The target is a bacterial cupin type-2 domain-containing protein: MIKKAKDLPIDLEPNLKGGKDTVRIVNILQKNEMYGTGRLFGVSIIPPGGSIGQHTHVGDFETYYILKGKALVNDNGNICELGPGDMTQCKEGDFHSIENIGDVDLEYLAVILYSVKE

The starting design is a minibinder of 70 residues: GKVLSLEEILERVPSILRDDIEYLFERAPEIKELGGEVDSPEAIKGALGTDDPEIVKNVLEAVQEKLANQ

Structure prediction before any mutation:
Amino acid sequence: MIKKAKDLPIDLEPNLKGGKDTVRIVNILQKNEMYGTGRLFGVSIIPPGGSIGQHTHVGDFETYYILKGKALVNDNGNICELGPGDMTQCKEGDFHSIENIGDVDLEYLAVILYSVKE
Amino acid sequence: GKVLSLEEILERVPSILRDDIEYLFERAPEIKELGGEVDSPEAIKGALGTDDPEIVKNVLEAVQEKLANQ
Repeated sequence: MIKKAKDLPIDLEPNLKGGKDTVRIVNILQKNEMYGTGRLFGVSIIPPGGSIGQHTHVGDFETYYILKGKALVNDNGNICELGPGDMTQCKEGDFHSIENIGDVDLEYLAVILYSVKE
Repeated sequence: GKVLSLEEILERVPSILRDDIEYLFERAPEIKELGGEVDSPEAIKGALGTDDPEIVKNVLEAVQEKLANQ
């Protein structure tokens, strides 16, 4: 399977999880292309001052890898500023939020995989 | 009882919550089997990122009914 960037589906998520502004999600993979292993594989784009509100991961876990911009992440009460090349993972059962504290769009890879028994 | 169906809940909530509610409803048995908490008001509030009492109540009751019928 090959997709060109212009053909990737984009979701618009206003006030995602009670956050600010609209998050754009560029889907690299659709859920049905993840073979039942997860539900998100894409790039999230948050405008300056935008955010995703605090939420808990249940039955899954989420990894962010920062591509551009400056983020303020709250990972289960651990607050950190992240920039390009930095990562955070919200573990199953933990809560997190993310805010764009920069003056350009925040762009990061976001992947949600399902928790499974080993 | 007066437990709303998944379809009835989805009609009554903001569209931004629909995917999360569908996820919880579909995966609740597997999440519980994995030892995750999915059938308490706190779990529903956390997963949805909302404390709207009507949404939390309706989703919780639907999840609990599904788990009881598994």

The site combines charged side chains, exposed backbone and nonpolar surface around the target's Val58 and Tyr114. The binder meets it mainly with helix 2, where Asp20 and Glu26 form salt bridges with target Lys17 and Lys31, Tyr23 and Arg27 lie against Tyr114, and Ile31 covers Val58. From helix 3, the binder's backbone hydrogen-bonds to target Thr56 and Lys17.

All structures and outcomes here are computed, and no affinity has been measured. Each candidate is made from, and compared with, the working design, meaning the best so far.

What happens with Glu33Asp and Leu48Tyr? Predicted binding is reduced. The binder's Glu33 hydrogen-bonds through its backbone to target Lys117, while Leu48 only grazes target Lys17. The candidate cannot be placed reliably, so it is unclear whether the shorter acid or the larger ring is responsible.

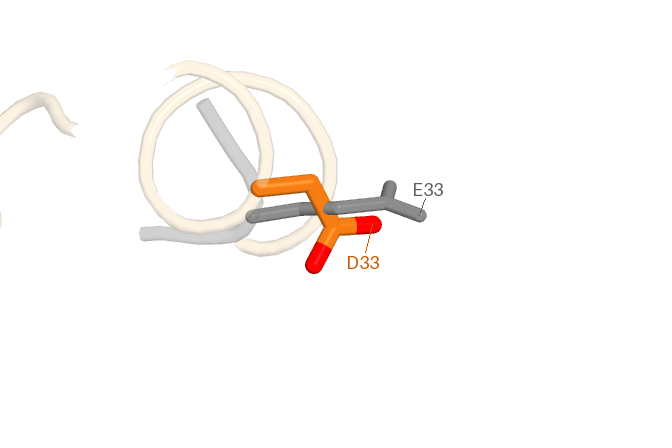
Glu33Asp is shown with the old side chain gray and the new one orange; target residues, blue in the close-ups, are too distant to appear here. These views use one predicted model apiece and draw its polar contacts as dashes; the discussion ignores those that don't recur across predictions.

How do Arg27Ser and Gly46Thr fare? They bring a predicted loss. The binder's Arg27 rests against target Tyr114 and hydrogen-bonds to the backbone of Gly59, and its Gly46 bonds backbone to backbone with target Thr56. No dependable complex emerges, but serine may lack the reach of arginine, and branched threonine may crowd a close approach between the chains.

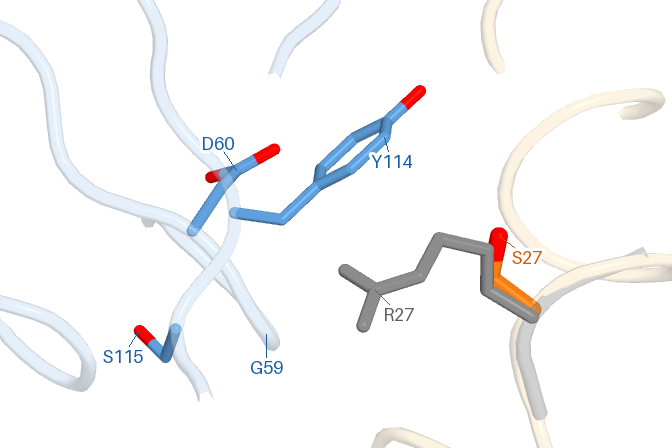
Arg27Ser is laid onto the working design's pose beside target Gly59, Asp60, Tyr114 and Ser115.

What about adding acids with Gly46Asp and Gly49Glu? This candidate is expected to be a weaker binder. Binder Gly46 sits against target Thr56, and Gly49, in the following loop, brushes target Lys17 and Gln54. Acids might seem suited to a nearby lysine, yet the candidate's placement is uncertain. The small size or backbone freedom of glycine may matter more here than charge.

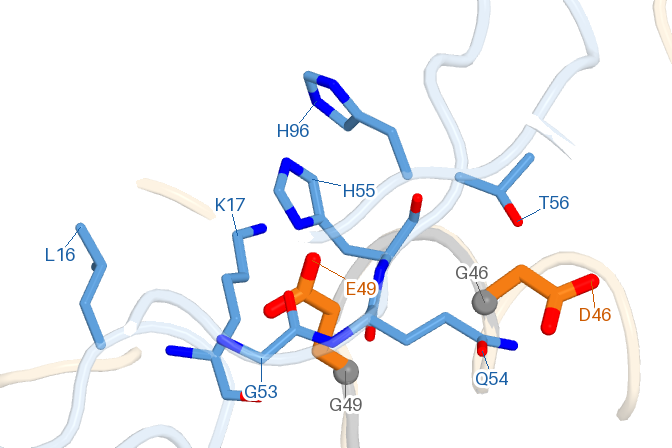
Gly46Asp and Gly49Glu are overlaid on the working design's pose near target Lys17, Gln54 and Thr56.

What follows from pairing Leu34Ser with Gly46Thr? The result is a predicted loss, with no trustworthy binding geometry. Leu34, at the end of binder helix 2, lies along target Ser115, Val116 and Lys117. Small, polar serine would cover less of that stretch, though the threonine near target Thr56 could also be to blame.

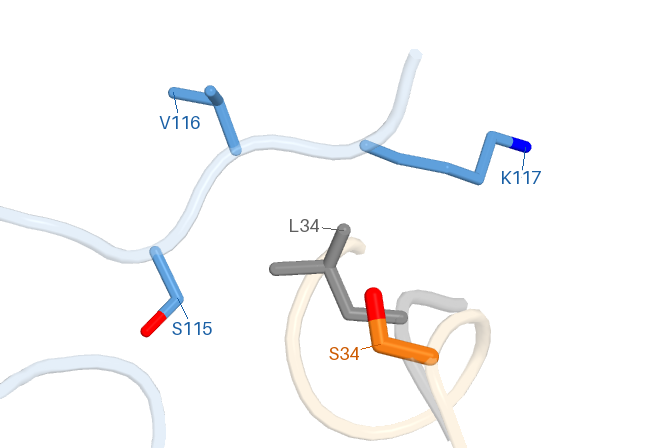
Leu34Ser appears with target Ser115, Val116 and Lys117.

How does the design respond to Arg27Lys and Leu34Asn? Its predicted binding is reduced. Lysine keeps the charge but lacks arginine's flat guanidinium group, which may suit target Tyr114 and the Gly59 backbone. Asparagine is close to leucine in size but brings a polar amide toward target Val116. Both explanations are inferences, since the new contacts cannot be assigned.

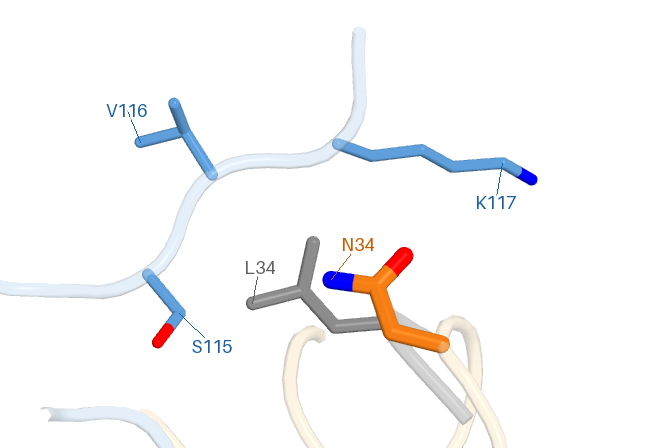
Leu34Asn is drawn beside target Ser115, Val116 and Lys117.

What if Tyr23Lys and Gly46Lys are made together? A weaker binder is expected. Binder Tyr23 fits against target Arg39 and Tyr114 and hydrogen-bonds to Asp60 and the Val58 backbone. The candidate has no settled position on the target. Lysine at 23 might pair with Asp60, but it gives up the ring and may repel Arg39, while lysine at 46 adds bulk beside target Thr56.

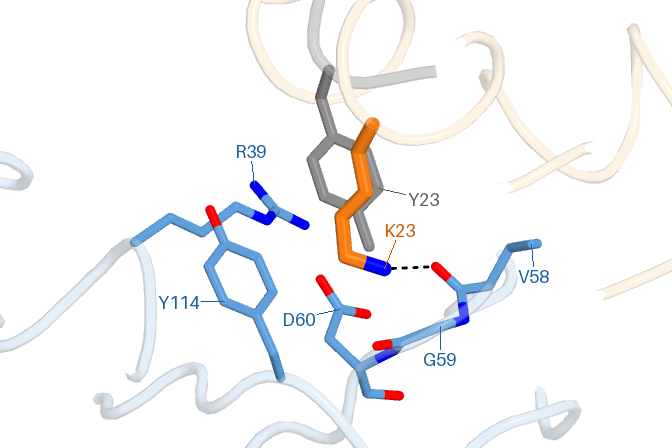
Tyr23Lys is shown among target Arg39, Val58, Asp60 and Tyr114.

Where do Ala47Tyr and Gly49Asp lead? They lead to a predicted loss. The backbone of binder Ala47 hydrogen-bonds to target Lys17, which binder Gly49 lightly touches. A large ring could hold helix 3 away from the target, or aspartate could strain the loop, but the modelled complex is too uncertain to tell.

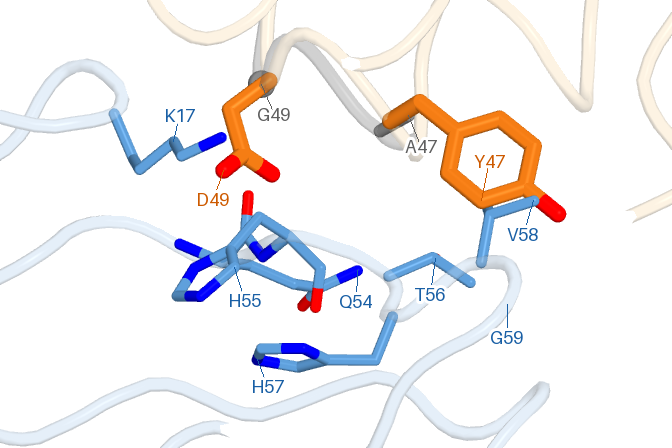
Ala47Tyr and Gly49Asp are placed on the working design's pose near target Lys17 and the stretch from Gln54 to Gly59.

What is the effect of the larger nonpolar side chains in Leu34Phe and Ala47Leu? Predicted binding is reduced. The binder's Leu34 already lies snugly against target Ser115 to Lys117, and its Ala47 backbone meets target Lys17. Extra bulk may disturb either fit, although there is no reliable structure to confirm it.

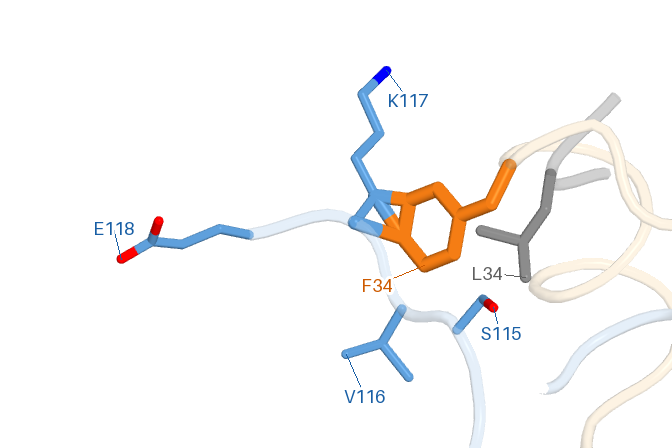
Leu34Phe is seen with target Ser115, Val116, Lys117 and Glu118.

How does a candidate with Ile16Asn and Tyr23His compare? It shows a large predicted gain, and both changes enter the working design. Where binder Ile16 leaned on target Pro14, Asn16 hydrogen-bonds to that residue's backbone. His23 keeps the tyrosine's contacts with target Arg39 and Tyr114 and its hydrogen bonds to Asp60 and the Val58 backbone, and now also fits closely against Asp60.

Elsewhere, binder Asp20 gains a salt bridge with target Arg39, Leu24 reaches target Val58, and Asp19 is no longer close to the like charge of target Glu13. Binder Arg27 trades its hydrogen bond to the Gly59 backbone for one to the backbone of target Ser115. The smaller ring may let helix 2 settle better, but neither change is tested alone.

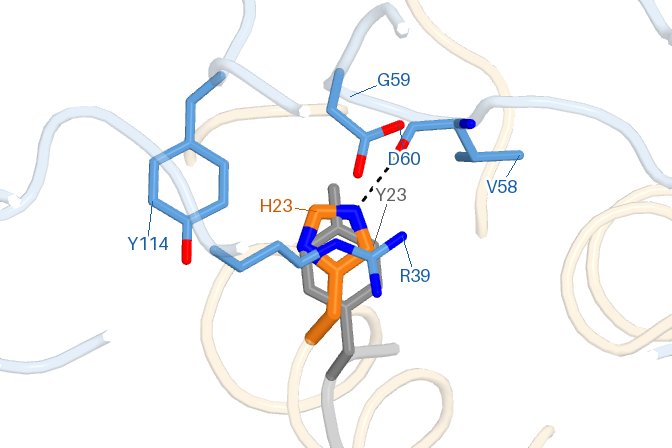
Tyr23His is shown with target Arg39, Val58, Asp60 and Tyr114.

What do His23Glu and Arg27Phe do? Predicted binding is sharply reduced, and no credible arrangement of the complex results. Binder His23 hydrogen-bonds to target Asp60, which a glutamate would probably repel. Phenylalanine could still lie against target Tyr114, but its side chain cannot replace the hydrogen bond from Arg27 to the target's Ser115 backbone.

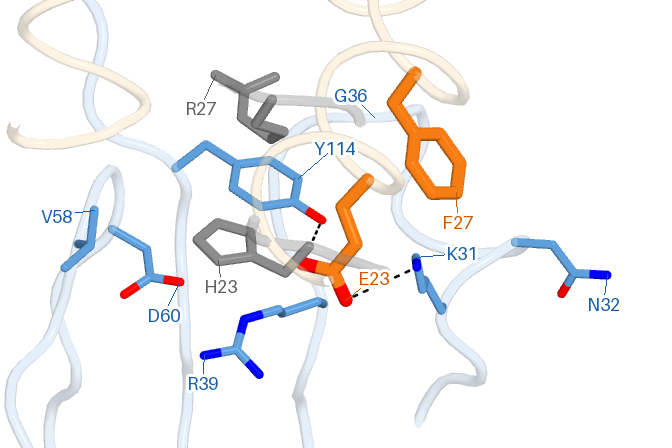
His23Glu and Arg27Phe appear near target Lys31, Arg39, Val58, Asp60 and Tyr114.

What comes of Glu33Ala with Ala43Met? The candidate is expected to be a weaker binder. In helix 3, Met43 makes fuller contact with target Val58 than alanine did, but Ala33 gives up the salt bridge that Glu33 makes with target Lys117 in the working design. Binder Arg27 also loses its bond to target Ser115, and binder Val38 leaves Val58. These losses seem to outweigh the added packing.

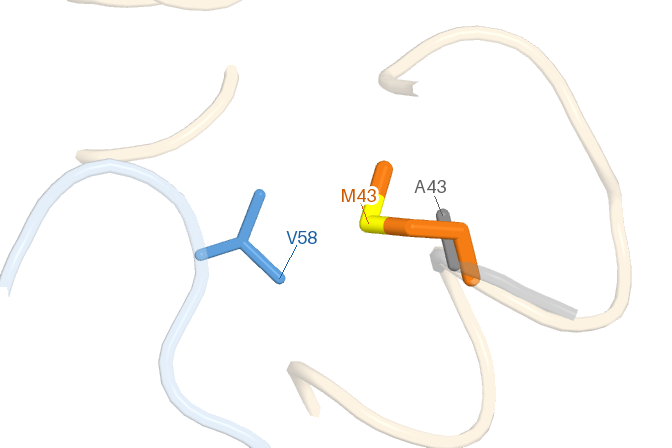
Ala43Met is drawn next to target Val58.

How do Asp20His and Glu26Ser turn out? The predicted loss is large. Binder Asp20 pairs with target Lys17 and Arg39, and Glu26 with target Lys31. With both acids gone, the binder cannot be positioned with confidence. This suggests that charge pairing helps anchor helix 2, without showing which acid matters more.

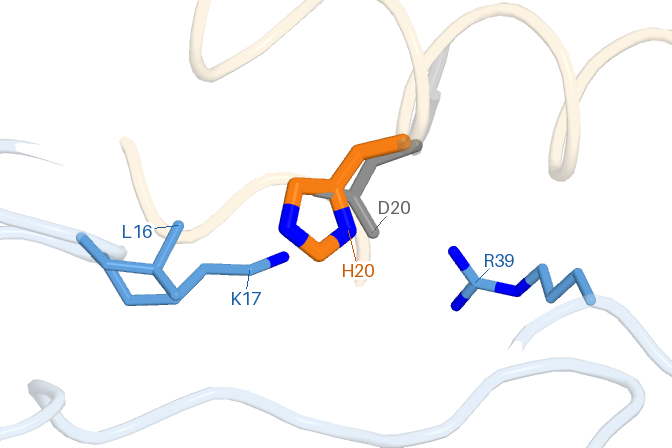
Asp20His is superimposed on the working design's pose with target Leu16, Lys17 and Arg39.

What happens when Gly36Ile accompanies Ala43Val? Predicted binding is greatly improved, and this becomes the working design. Gly36, in a binder loop, had no consistent partner, whereas Ile36 rests against target Glu92. Val43 turns a glancing touch on target Val58 into close packing. Both plausibly bury more surface, since even glutamate has a nonpolar stem, though their contributions cannot be separated.

Binder Asn16 also adds a hydrogen bond to the backbone of target Asn15. The predicted gain comes despite binder Arg27 and Val38 losing their respective contacts with Ser115 and Val58, and Asp19 again approaching target Glu13.

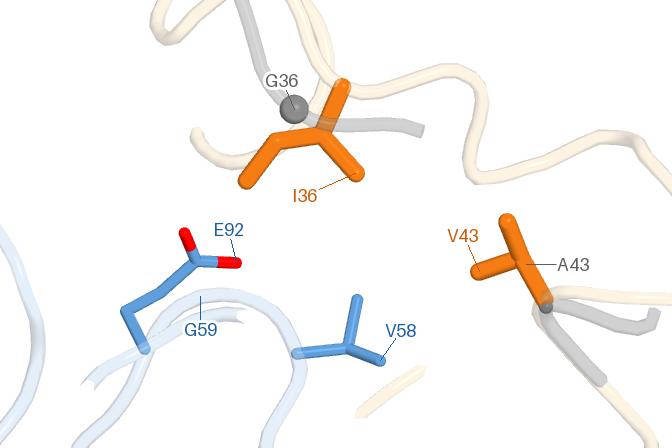
Gly36Ile and Ala43Val are shown with target Val58, Gly59 and Glu92.

What about Pro41Glu and Gly46Ala, both in helix 3? Together they give a predicted loss. Position 41 has no lasting target contact before or after. Ala46 keeps the backbone hydrogen bond with target Thr56 and adds packing against it, so the contacts do not explain the result. An effect on the binder's own shape is possible.

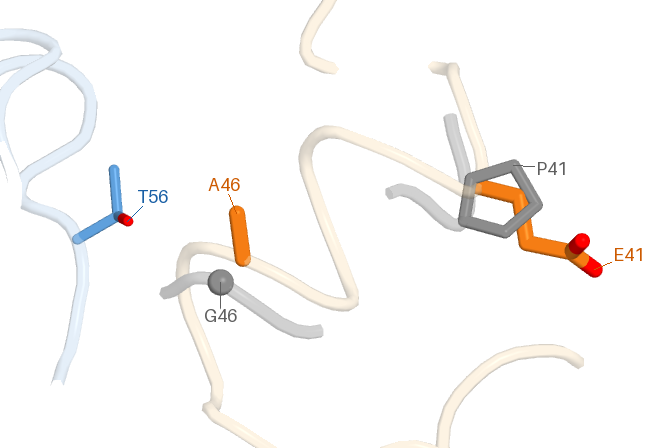
Gly46Ala and Pro41Glu are pictured with target Thr56.

How does the design take Glu26Leu and Ile31Ala? It is expected to be a much weaker binder. Leucine cannot reproduce the salt bridge from binder Glu26 to target Lys31, and alanine is probably too short to cover target Val58 as Ile31 does. The candidate finds no convincing fit, and either change could account for that.

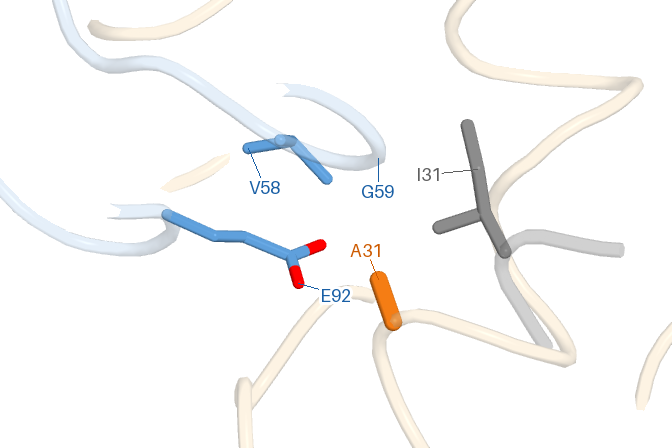
Ile31Ala is shown near target Val58, Gly59 and Glu92.

What results from Ile36Tyr and Gly49Asp? A large predicted loss follows. Tyrosine may be too bulky where binder Ile36 meets target Glu92. Aspartate replaces a flexible glycine that skims target Lys17, Gln54 and His55, and the other candidates with an acid at 49 also fare worse. The new geometry is too doubtful to decide between these causes.

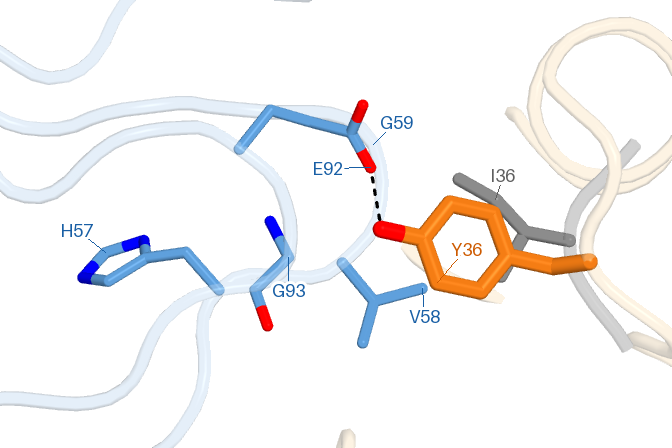
Ile36Tyr appears among target His57, Val58, Gly59, Glu92 and Gly93.

Where do Val43Ala and Lys57Glu leave the design? Predicted binding is greatly reduced, with no well-defined complex. Alanine trims the side chain that meets target Val58. Binder Lys57, in helix 4, has no regular target contact, so any harm from reversing its charge would presumably act through the fold or overall electrostatics.

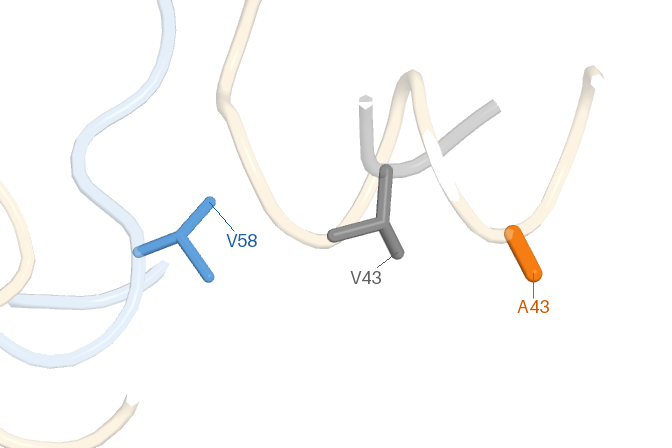
Val43Ala is laid onto the working design's pose beside target Val58.

And what if Val43Ala is paired with Asn16Ser? Predicted binding is improved, and both changes are kept. Ser16 gives up the asparagine's hydrogen bonds to the target backbone at Pro14 and Asn15 and only brushes Glu13 and Leu16, while Ala43 hardly reaches target Val58. However, binder Arg27 regains its bond to the Ser115 backbone, and binder Val38 returns to Val58.

The smaller side chains may allow better seating elsewhere. Because Val43Ala is tolerated here, Lys57Glu becomes a suspect in the previous candidate, although Ser16 could instead be compensating for the alanine.

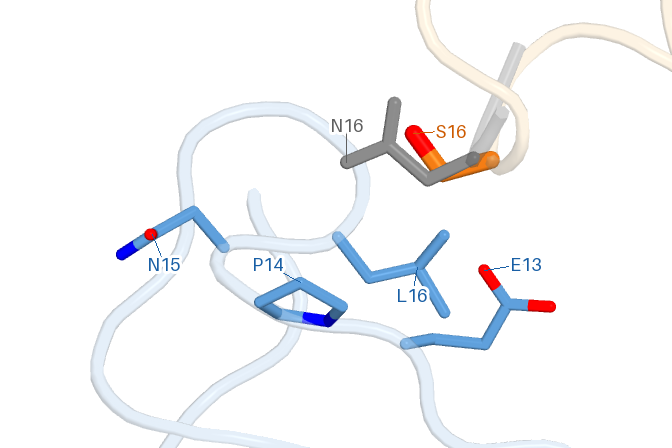
Asn16Ser is drawn with target Glu13, Pro14, Asn15 and Leu16.

This last candidate is the best overall and is expected to be a much stronger binder than the start. It differs by Ile16Ser, Tyr23His and Gly36Ile: GKVLSLEEILERVPSSLRDDIEHLFERAPEIKELGIEVDSPEAIKGALGTDDPEIVKNVLEAVQEKLANQ

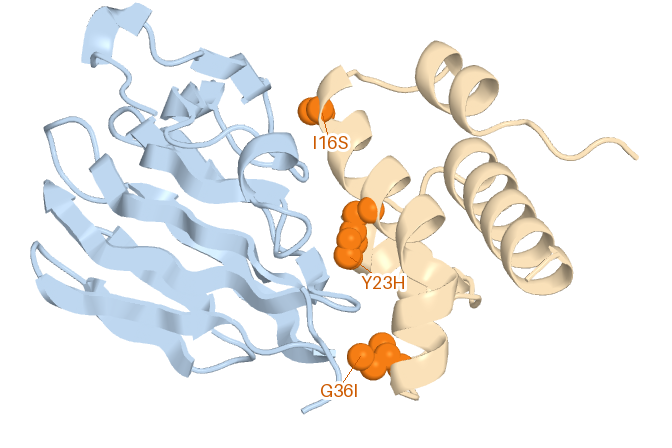
The whole final complex is shown with the target pale blue, the binder pale orange and the side chains that differ from the start as orange spheres.

Against this target, the predictions favor a helix with acids at binder positions 20, 26 and 33, facing target Lys17 and Arg39, Lys31, and Lys117 respectively. At its center they favor a compact hydrogen-bonding ring, His23, against target Arg39, Asp60 and Tyr114, with Arg27 reaching Tyr114 and the nearby backbone. Medium-sized aliphatic side chains supply the packing: binder Leu24, Ile31 and Val38 around target Val58, Leu34 along target Ser115 to Lys117, and Ile36 against target Glu92.

Small residues appear to suit binder positions 46 and 47, whose backbones bond to target Thr56 and Lys17, and the better designs have a small polar residue at 16 and alanine or valine at 43. The predictions disfavor removing the interface acids, putting lysine or glutamate at 23, replacing Arg27 or Leu34, adding bulk from 46 to 49, and placing tyrosine at 36. Since every candidate carries paired changes, each of these single-position preferences remains an inference.